A nanobody against a DNA-binding protein from Bacillales

The starting design is a 124-residue nanobody that rests its three binding loops on a helix, and the adjoining loop and strand, of a Bacillales DNA-binding protein. Every structure and every effect on binding described here comes from computation, not experiment.

Target sequence: MANGTIIIPGMGDQTDADKISRALHDTWGIRSAEVALDRKEAVVAYDELAASMRDFQQAVLDLGFEIKTGDGESIESFHDWHLEDK

Starting nanobody: QVQLVESGGSLVQPGGSLRLSCAASGRTDSIYAMGWFRQAPGKEREFVAAINRSGSYTNYADSAKGRFTLSRDNTKNTVYLQMNSLKPDDTAVYYCAAGQTGFLSPTAEDWAYWGQGTQVTVSS

Predicted starting complex, target first:
């Protein structure tokens, strides 16, 4: 089991937080999700044999939110760093 | 704050079919999974099947695979367990459960809300 954090600066109210929570809880491999409106974050715990953080990040991106995972620099989401398509 | 009402339990002959229903009401906005457990006399409650909120994923116990199908009607907050090819070993009280995460856990302790149960009896 693994966990990770998604930073979602555009999560503006509880309606946004509820949408994000539903999307994360509907994604295969989810074990638990905590969406914190005050911190603009979602923390997921998941089955790493079934899913990766990419899957949960994509679920949030599909709702129309931008995400960040930064370390020392304010960098765009993991989505921007994936190889294009299939 | 969530109420679960099961229906459809009955007496059936081996090889027969039954369809169980569970309707959820109350504060269902935080319910992300629904499922079925069963408990036979003298045995521990065991997992049967579960489905997530959208209906996109299911989990079945080995004893249910191939014979039971779990589905949901999103317009009615209701899940259905279609049970085919019933065996005497399927005799139990069947309980509906609802979860506050999308995890389709086979562990009863992970489920937050429970119905009253409906009796299924398969005569040998």

Residues are numbered sequentially along each chain, without an antibody scheme. In CDR1, Tyr32 hydrogen-bonds to target Ser21 and lies against Arg22 and His25 of the helix. In CDR2, Asn52 and Ser54 hydrogen-bond to target Asp26, Arg53 leans on target Arg22, and Tyr57 covers target Thr27 and Trp28. In CDR3, Thr101 and Gly102 meet target His25, while Phe103 rests on target Arg31. Each trial alters the baseline, meaning the best design so far.

Trial 1 makes the substitutions S56R/Q100L. Ser56 in CDR2 only grazes target Asp26, as Gln100 in CDR3 does target His25. For this variant, binding to the target probably improves, and both substitutions enter the baseline. Arg56 forms a salt bridge with Asp26, while Leu100 remains marginal. The charge pair is the likelier explanation, although neither substitution is tested alone.

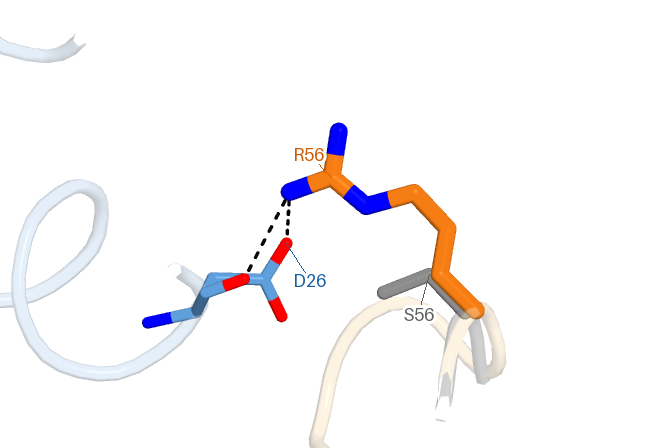
S56R beside target Asp26, with the old side chain gray, the new one orange and the target blue. In every panel, a dashed line is a polar contact in that particular model; the discussion ignores those that don't recur across predictions.

Trial 2 introduces Y32R/R53K. Tyr32 engages target Ser21, Arg22 and His25, while Arg53 in this baseline only brushes target Arg22 and Asp26. Grafting the pair onto the baseline greatly loosens its predicted grip, and it is dropped. No reliable pose emerges. A positive charge in place of a ring next to target Arg22 may be unfavorable, but the two effects cannot be separated.

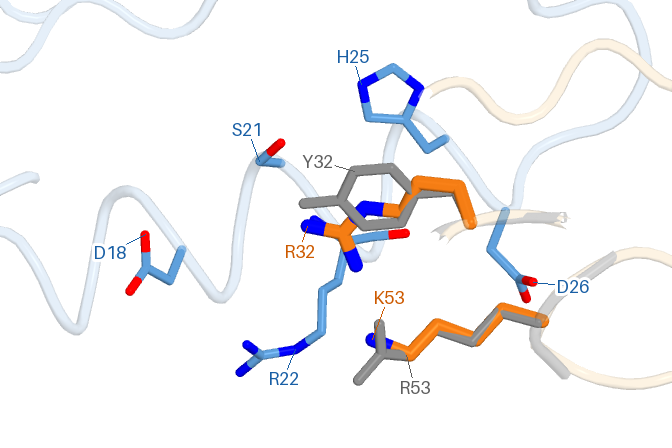
Y32R/R53K laid onto the earlier pose, with target Asp18, Ser21, Arg22, His25 and Asp26.

Trial 3, Y32T, exchanges the ring lying on target Arg22 and His25 for a short, branched side chain. Relative to the baseline, it probably binds far worse and is set aside. The nanobody cannot be placed with confidence. Threonine keeps a hydroxyl but presumably lacks the reach and flat surface to cover the helix.

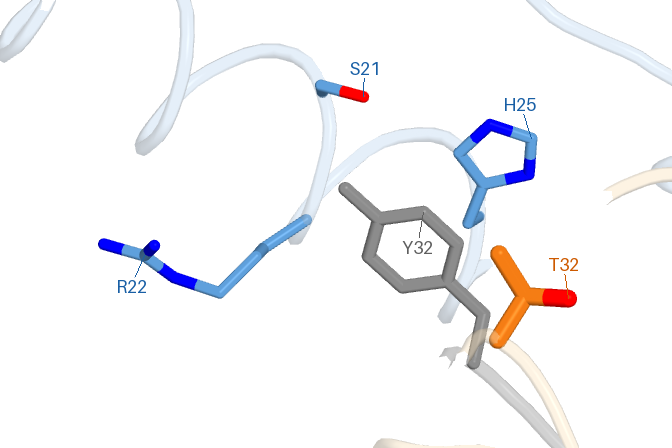
Y32T laid onto the earlier pose, with target Ser21, Arg22 and His25.

Trial 4, F103Y, adds a hydroxyl to the CDR3 ring that rests on target Arg31. For this variant, binding probably deteriorates sharply, so Phe103 stays. The model yields no dependable pose, leaving no contacts to explain why so small an addition costs so much in this baseline.

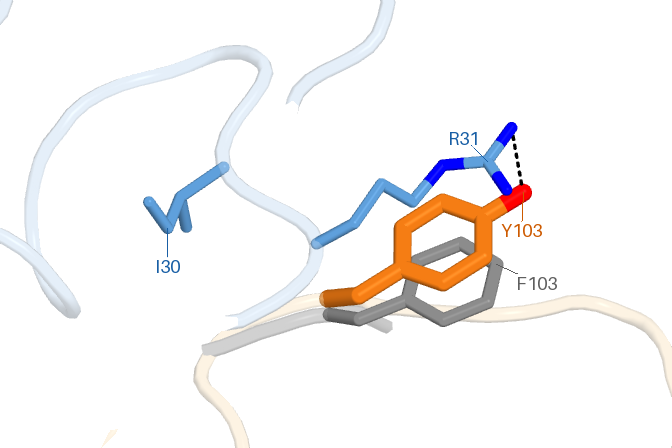
F103Y with target Ile30 and Arg31.

Trial 5, F103D, replaces the same ring on target Arg31 with a carboxylate. The substitution loosens the baseline's computed grip and is not kept. The nanobody adopts a different pose, in which Asp103 has no consistent partner. Aspartate can pair with arginine in principle, but a broad aromatic face appears more useful here than an opposite charge.

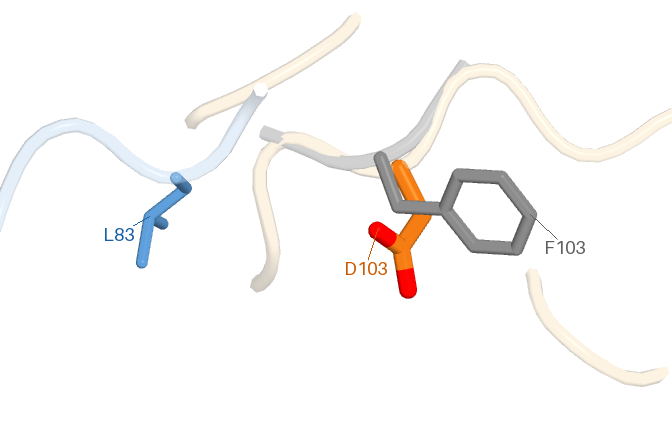
F103D with target Leu83, the old binder laid onto the new pose.

Trial 6, G102S, gives a side chain to the CDR3 glycine that makes a backbone hydrogen bond with target His25. Relative to the baseline, it probably binds far worse, and glycine is retained. The pose becomes uncertain. Glycine fits tight spaces and permits unusual backbone angles, and either property may be needed for this close approach.

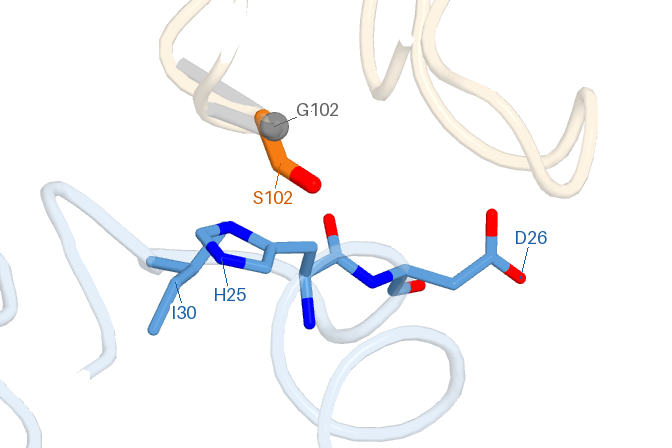
G102S laid onto the earlier pose, with target His25, Asp26 and Ile30.

Trial 7 combines N52Y/Y57F in CDR2, where Asn52 hydrogen-bonds to target Asp26 and Tyr57 lies against target Trp28. For this variant, binding probably deteriorates greatly, and the baseline stands. No trustworthy arrangement is found. A bulky tyrosine could crowd the polar groups around Asp26, though removal of the Tyr57 hydroxyl may also contribute.

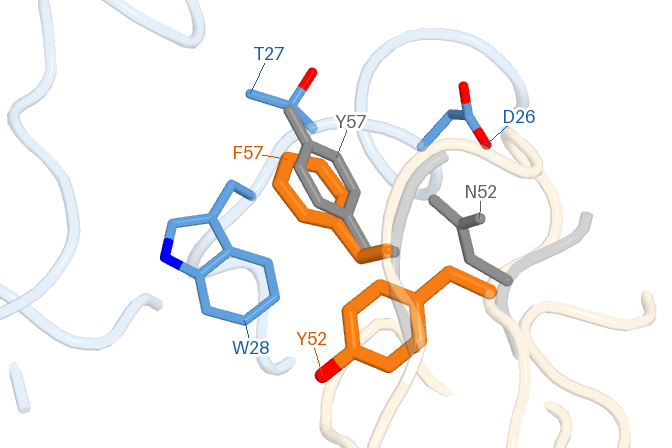
N52Y/Y57F laid onto the earlier pose, with target Asp26, Thr27 and Trp28.

Trial 8, R53W, changes the CDR2 arginine that skims target Arg22 and Asp26. Grafting it onto the baseline improves the predicted grip, and it is carried forward. Trp53 packs against Arg22 and makes a backbone hydrogen bond with Asp26. In CDR1, Asp29 and Ile31 also gain backbone hydrogen bonds to target Arg22. The indole plausibly offers that arginine a flat surface instead of a like charge, holding it where CDR1 can reach it.

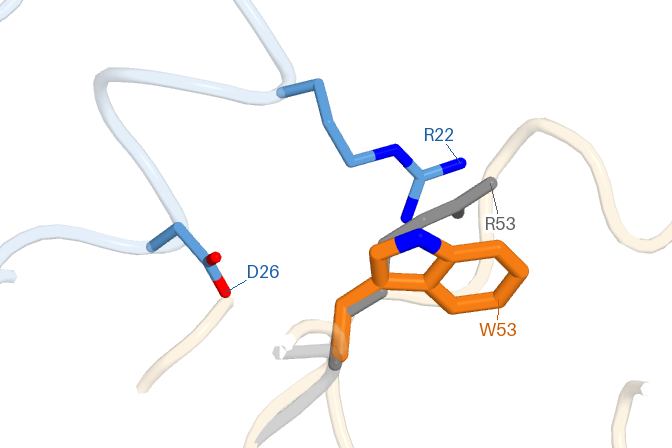
R53W with target Arg22 and Asp26.

Trial 9 makes Y32H/S54A. Tyr32 still contacts target Ser21, Arg22 and His25, and Ser54 holds target Asp26 through both backbone and side chain. Relative to the baseline, the pair probably binds far worse and is discarded. There is no convincing pose to inspect. Alanine cannot offer Asp26 a hydroxyl, and histidine may fall short of Ser21, but this trial alone cannot apportion the loss.

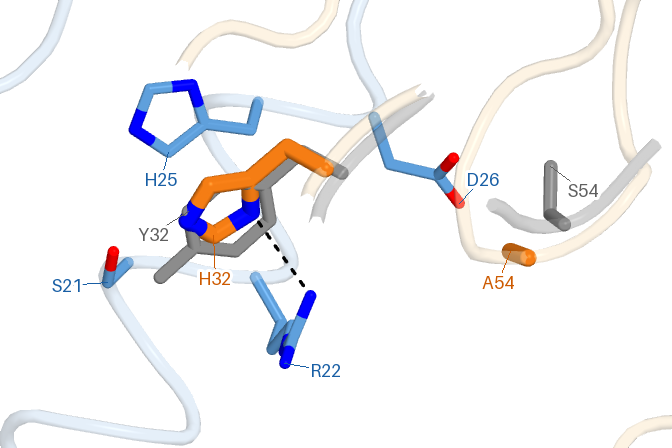
Y32H/S54A with target Ser21, Arg22, His25 and Asp26.

Trial 10 makes T28V/N52S. Thr28 in CDR1 sits at the fringe of target Arg22, and Asn52 hydrogen-bonds to target Asp26. For this variant, binding probably deteriorates severely, and neither substitution is kept. Val28 stays peripheral, Ser52 scarcely reaches Asp26, and the nanobody's Ser54 loses its backbone hydrogen bond to that residue. This suggests that Asn52 helps organize its loop, although a contribution from T28V is not excluded.

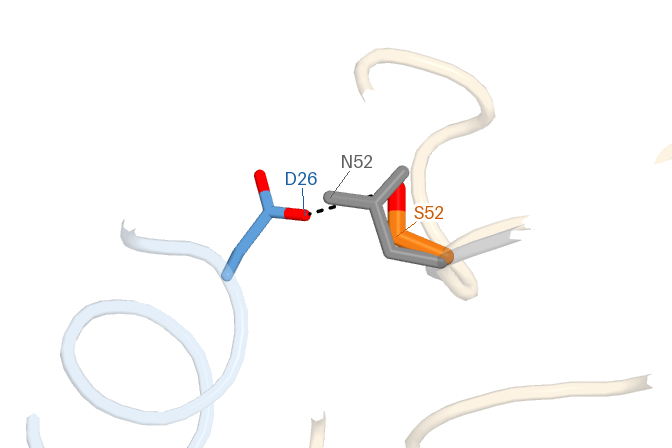
N52S with target Asp26.

Trial 11 places D29L/Y32R in CDR1. Asp29 has a backbone hydrogen bond to target Arg22, and Tyr32 spans target Ser21, Arg22 and His25. Grafting these onto the baseline greatly loosens its modelled grip, so both are dropped. The complex has no well-defined geometry. Both variants carrying Arg32 fare alike, consistent with repulsion from target Arg22, but neither isolates that substitution.

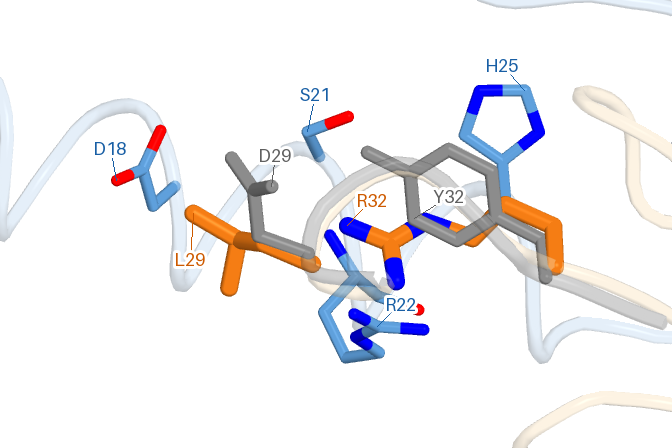
D29L/Y32R laid onto the earlier pose, with target Asp18, Ser21, Arg22 and His25.

Trial 12 applies F103Y, at the ring on target Arg31, to the baseline that now contains Trp53. The variant probably binds about the same, and Phe103 is retained. Tyr103 rests on Arg31 as phenylalanine does. The contrast with trial 4 suggests that an interface anchored by Trp53 can accommodate a change that the earlier one cannot.

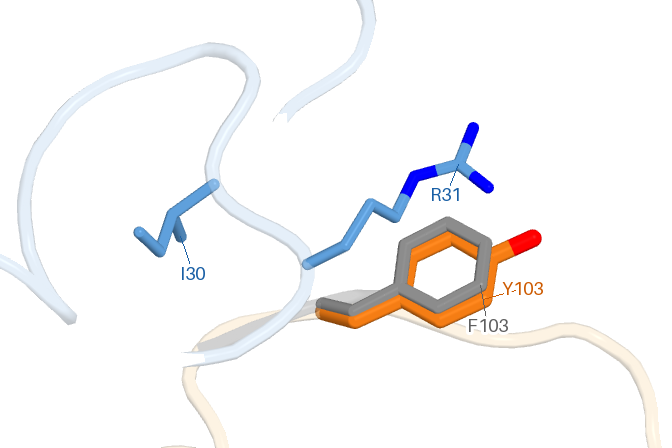
F103Y beside target Ile30 and Arg31.

Trial 13, W53Q, replaces the tryptophan that covers target Arg22 and has a backbone hydrogen bond to target Asp26. For this variant, binding probably deteriorates, and Trp53 stays. Gln53 makes only glancing contact with Asp26, and the backbone bonds from the nanobody's Asp29 and Ile31 to Arg22 disappear. Since glutamine is also neutral, tryptophan's advantage seems to involve its ring as well as any relief from positive charge.

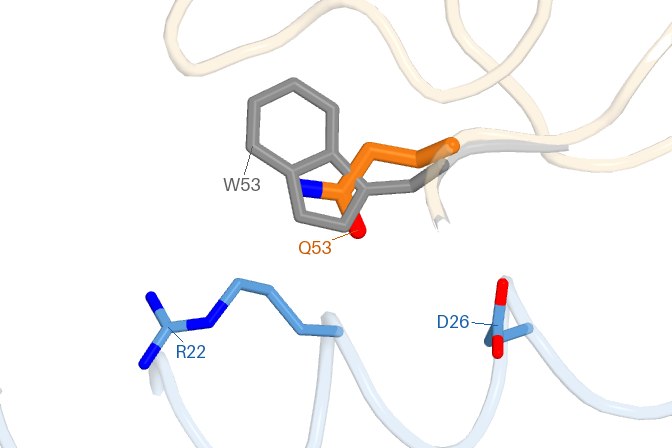
W53Q with target Arg22 and Asp26.

Trial 14, Y32L, puts an aliphatic side chain where tyrosine meets target Ser21, Arg22 and His25. Grafting it onto the baseline is predicted to loosen the grip greatly, and it is not adopted. Its placement on the target is unresolved. Hydrophobic bulk alone apparently cannot stand in for a flat ring with a polar group.

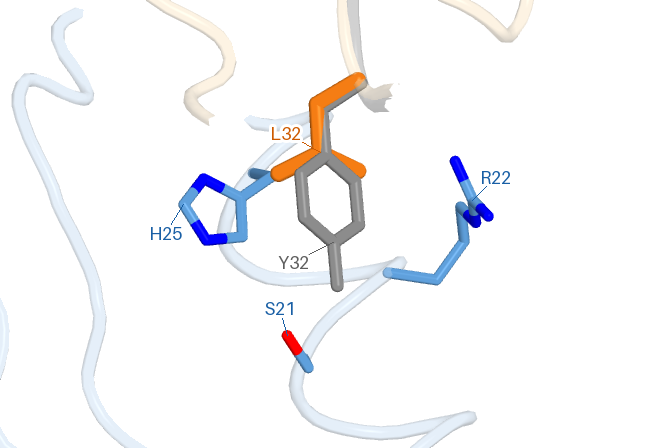
Y32L laid onto the earlier pose, with target Ser21, Arg22 and His25.

Trial 15, Y57M, exchanges the CDR2 ring lying against target Trp28 for a flexible chain. Relative to the baseline, it probably binds far worse, so Tyr57 remains. Met57 touches target Asp26, Thr27 and Trp28, and this wider spread of contacts does not explain the loss. A rigid aromatic partner may simply suit Trp28 better.

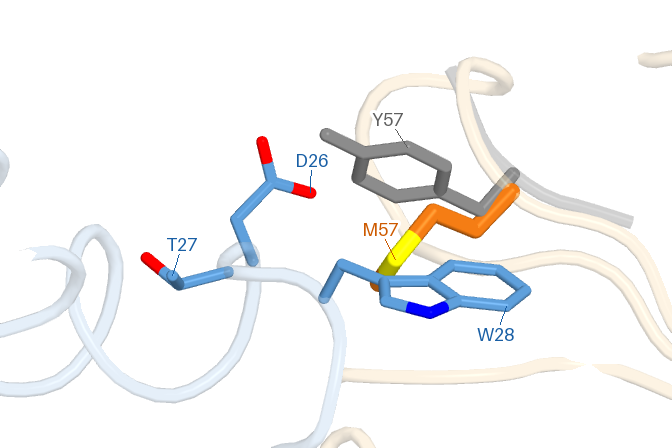
Y57M with target Asp26, Thr27 and Trp28.

Trial 16 makes Y32H, changing the tyrosine that hydrogen-bonds to target Ser21 and lies on target Arg22 and His25. For this variant, binding probably improves, and it becomes the baseline. His32 preserves the packing and hydrogen-bonds to Arg22 instead of Ser21. The smaller polar ring appears to fit well enough to offset a new approach of like charges, between the nanobody's Asp29 and target Asp18. The variant in trial 9 differs from this one only by S54A, which points to the Ser54 hydroxyl as the critical loss there.

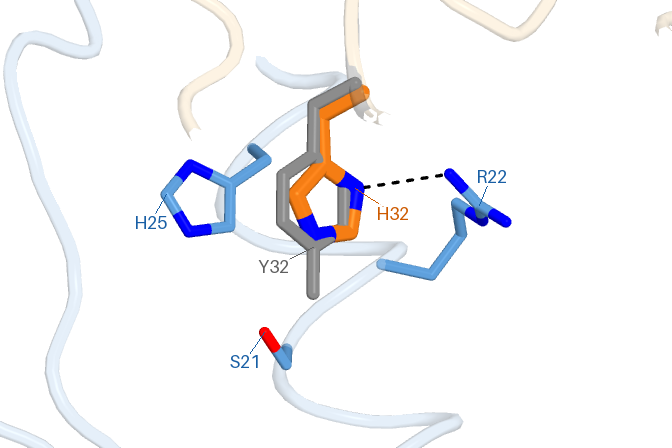
Y32H with target Ser21, Arg22 and His25.

The best design overall carries Y32H/R53W/S56R/Q100L. It is predicted to bind far better than the starting nanobody, and its interface is modelled with confidence.

Final nanobody: QVQLVESGGSLVQPGGSLRLSCAASGRTDSIHAMGWFRQAPGKEREFVAAINWSGRYTNYADSAKGRFTLSRDNTKNTVYLQMNSLKPDDTAVYYCAAGLTGFLSPTAEDWAYWGQGTQVTVSS

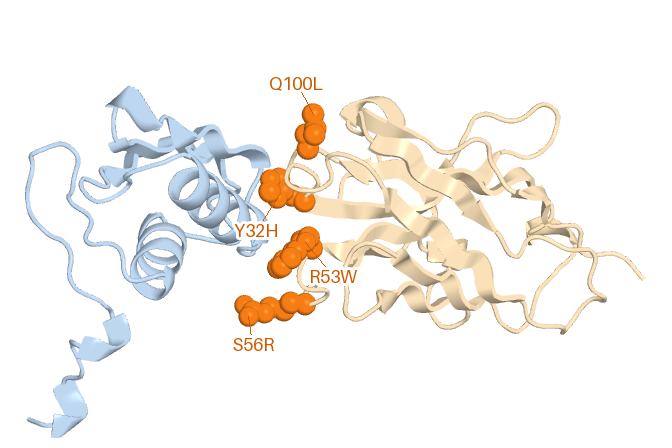
The whole final complex, with the target pale blue, the binder pale orange and the side chains that differ from the start as orange spheres.

The predictions favor a binder that surrounds target Arg22, His25 and Asp26 with flat rings and well-placed hydrogen bonds. Around Arg22, they prefer tryptophan at binder position 53 and histidine, ahead of tyrosine, at 32, supported by backbone bonds from positions 29 and 31. At Asp26, they favor the compact polar pair Asn52 and Ser54. The binder's Arg56 may help, but it arrives together with Leu100, and its salt bridge is not among the final contacts. Target His25 is served by the binder's Thr101 and by glycine at 102. On the flanks, the preference is for aromatic rings: tyrosine at 57 against target Trp28, and phenylalanine at 103 against target Arg31, with tyrosine tolerated there when Trp53 is present.

The predictions disfavor replacing these rings with small, aliphatic or charged side chains, adding a side chain at 102, and removing the hydroxyl at 54. On the less direct evidence of paired substitutions, they also disfavor arginine at 32 and a shorter or much bulkier residue at 52.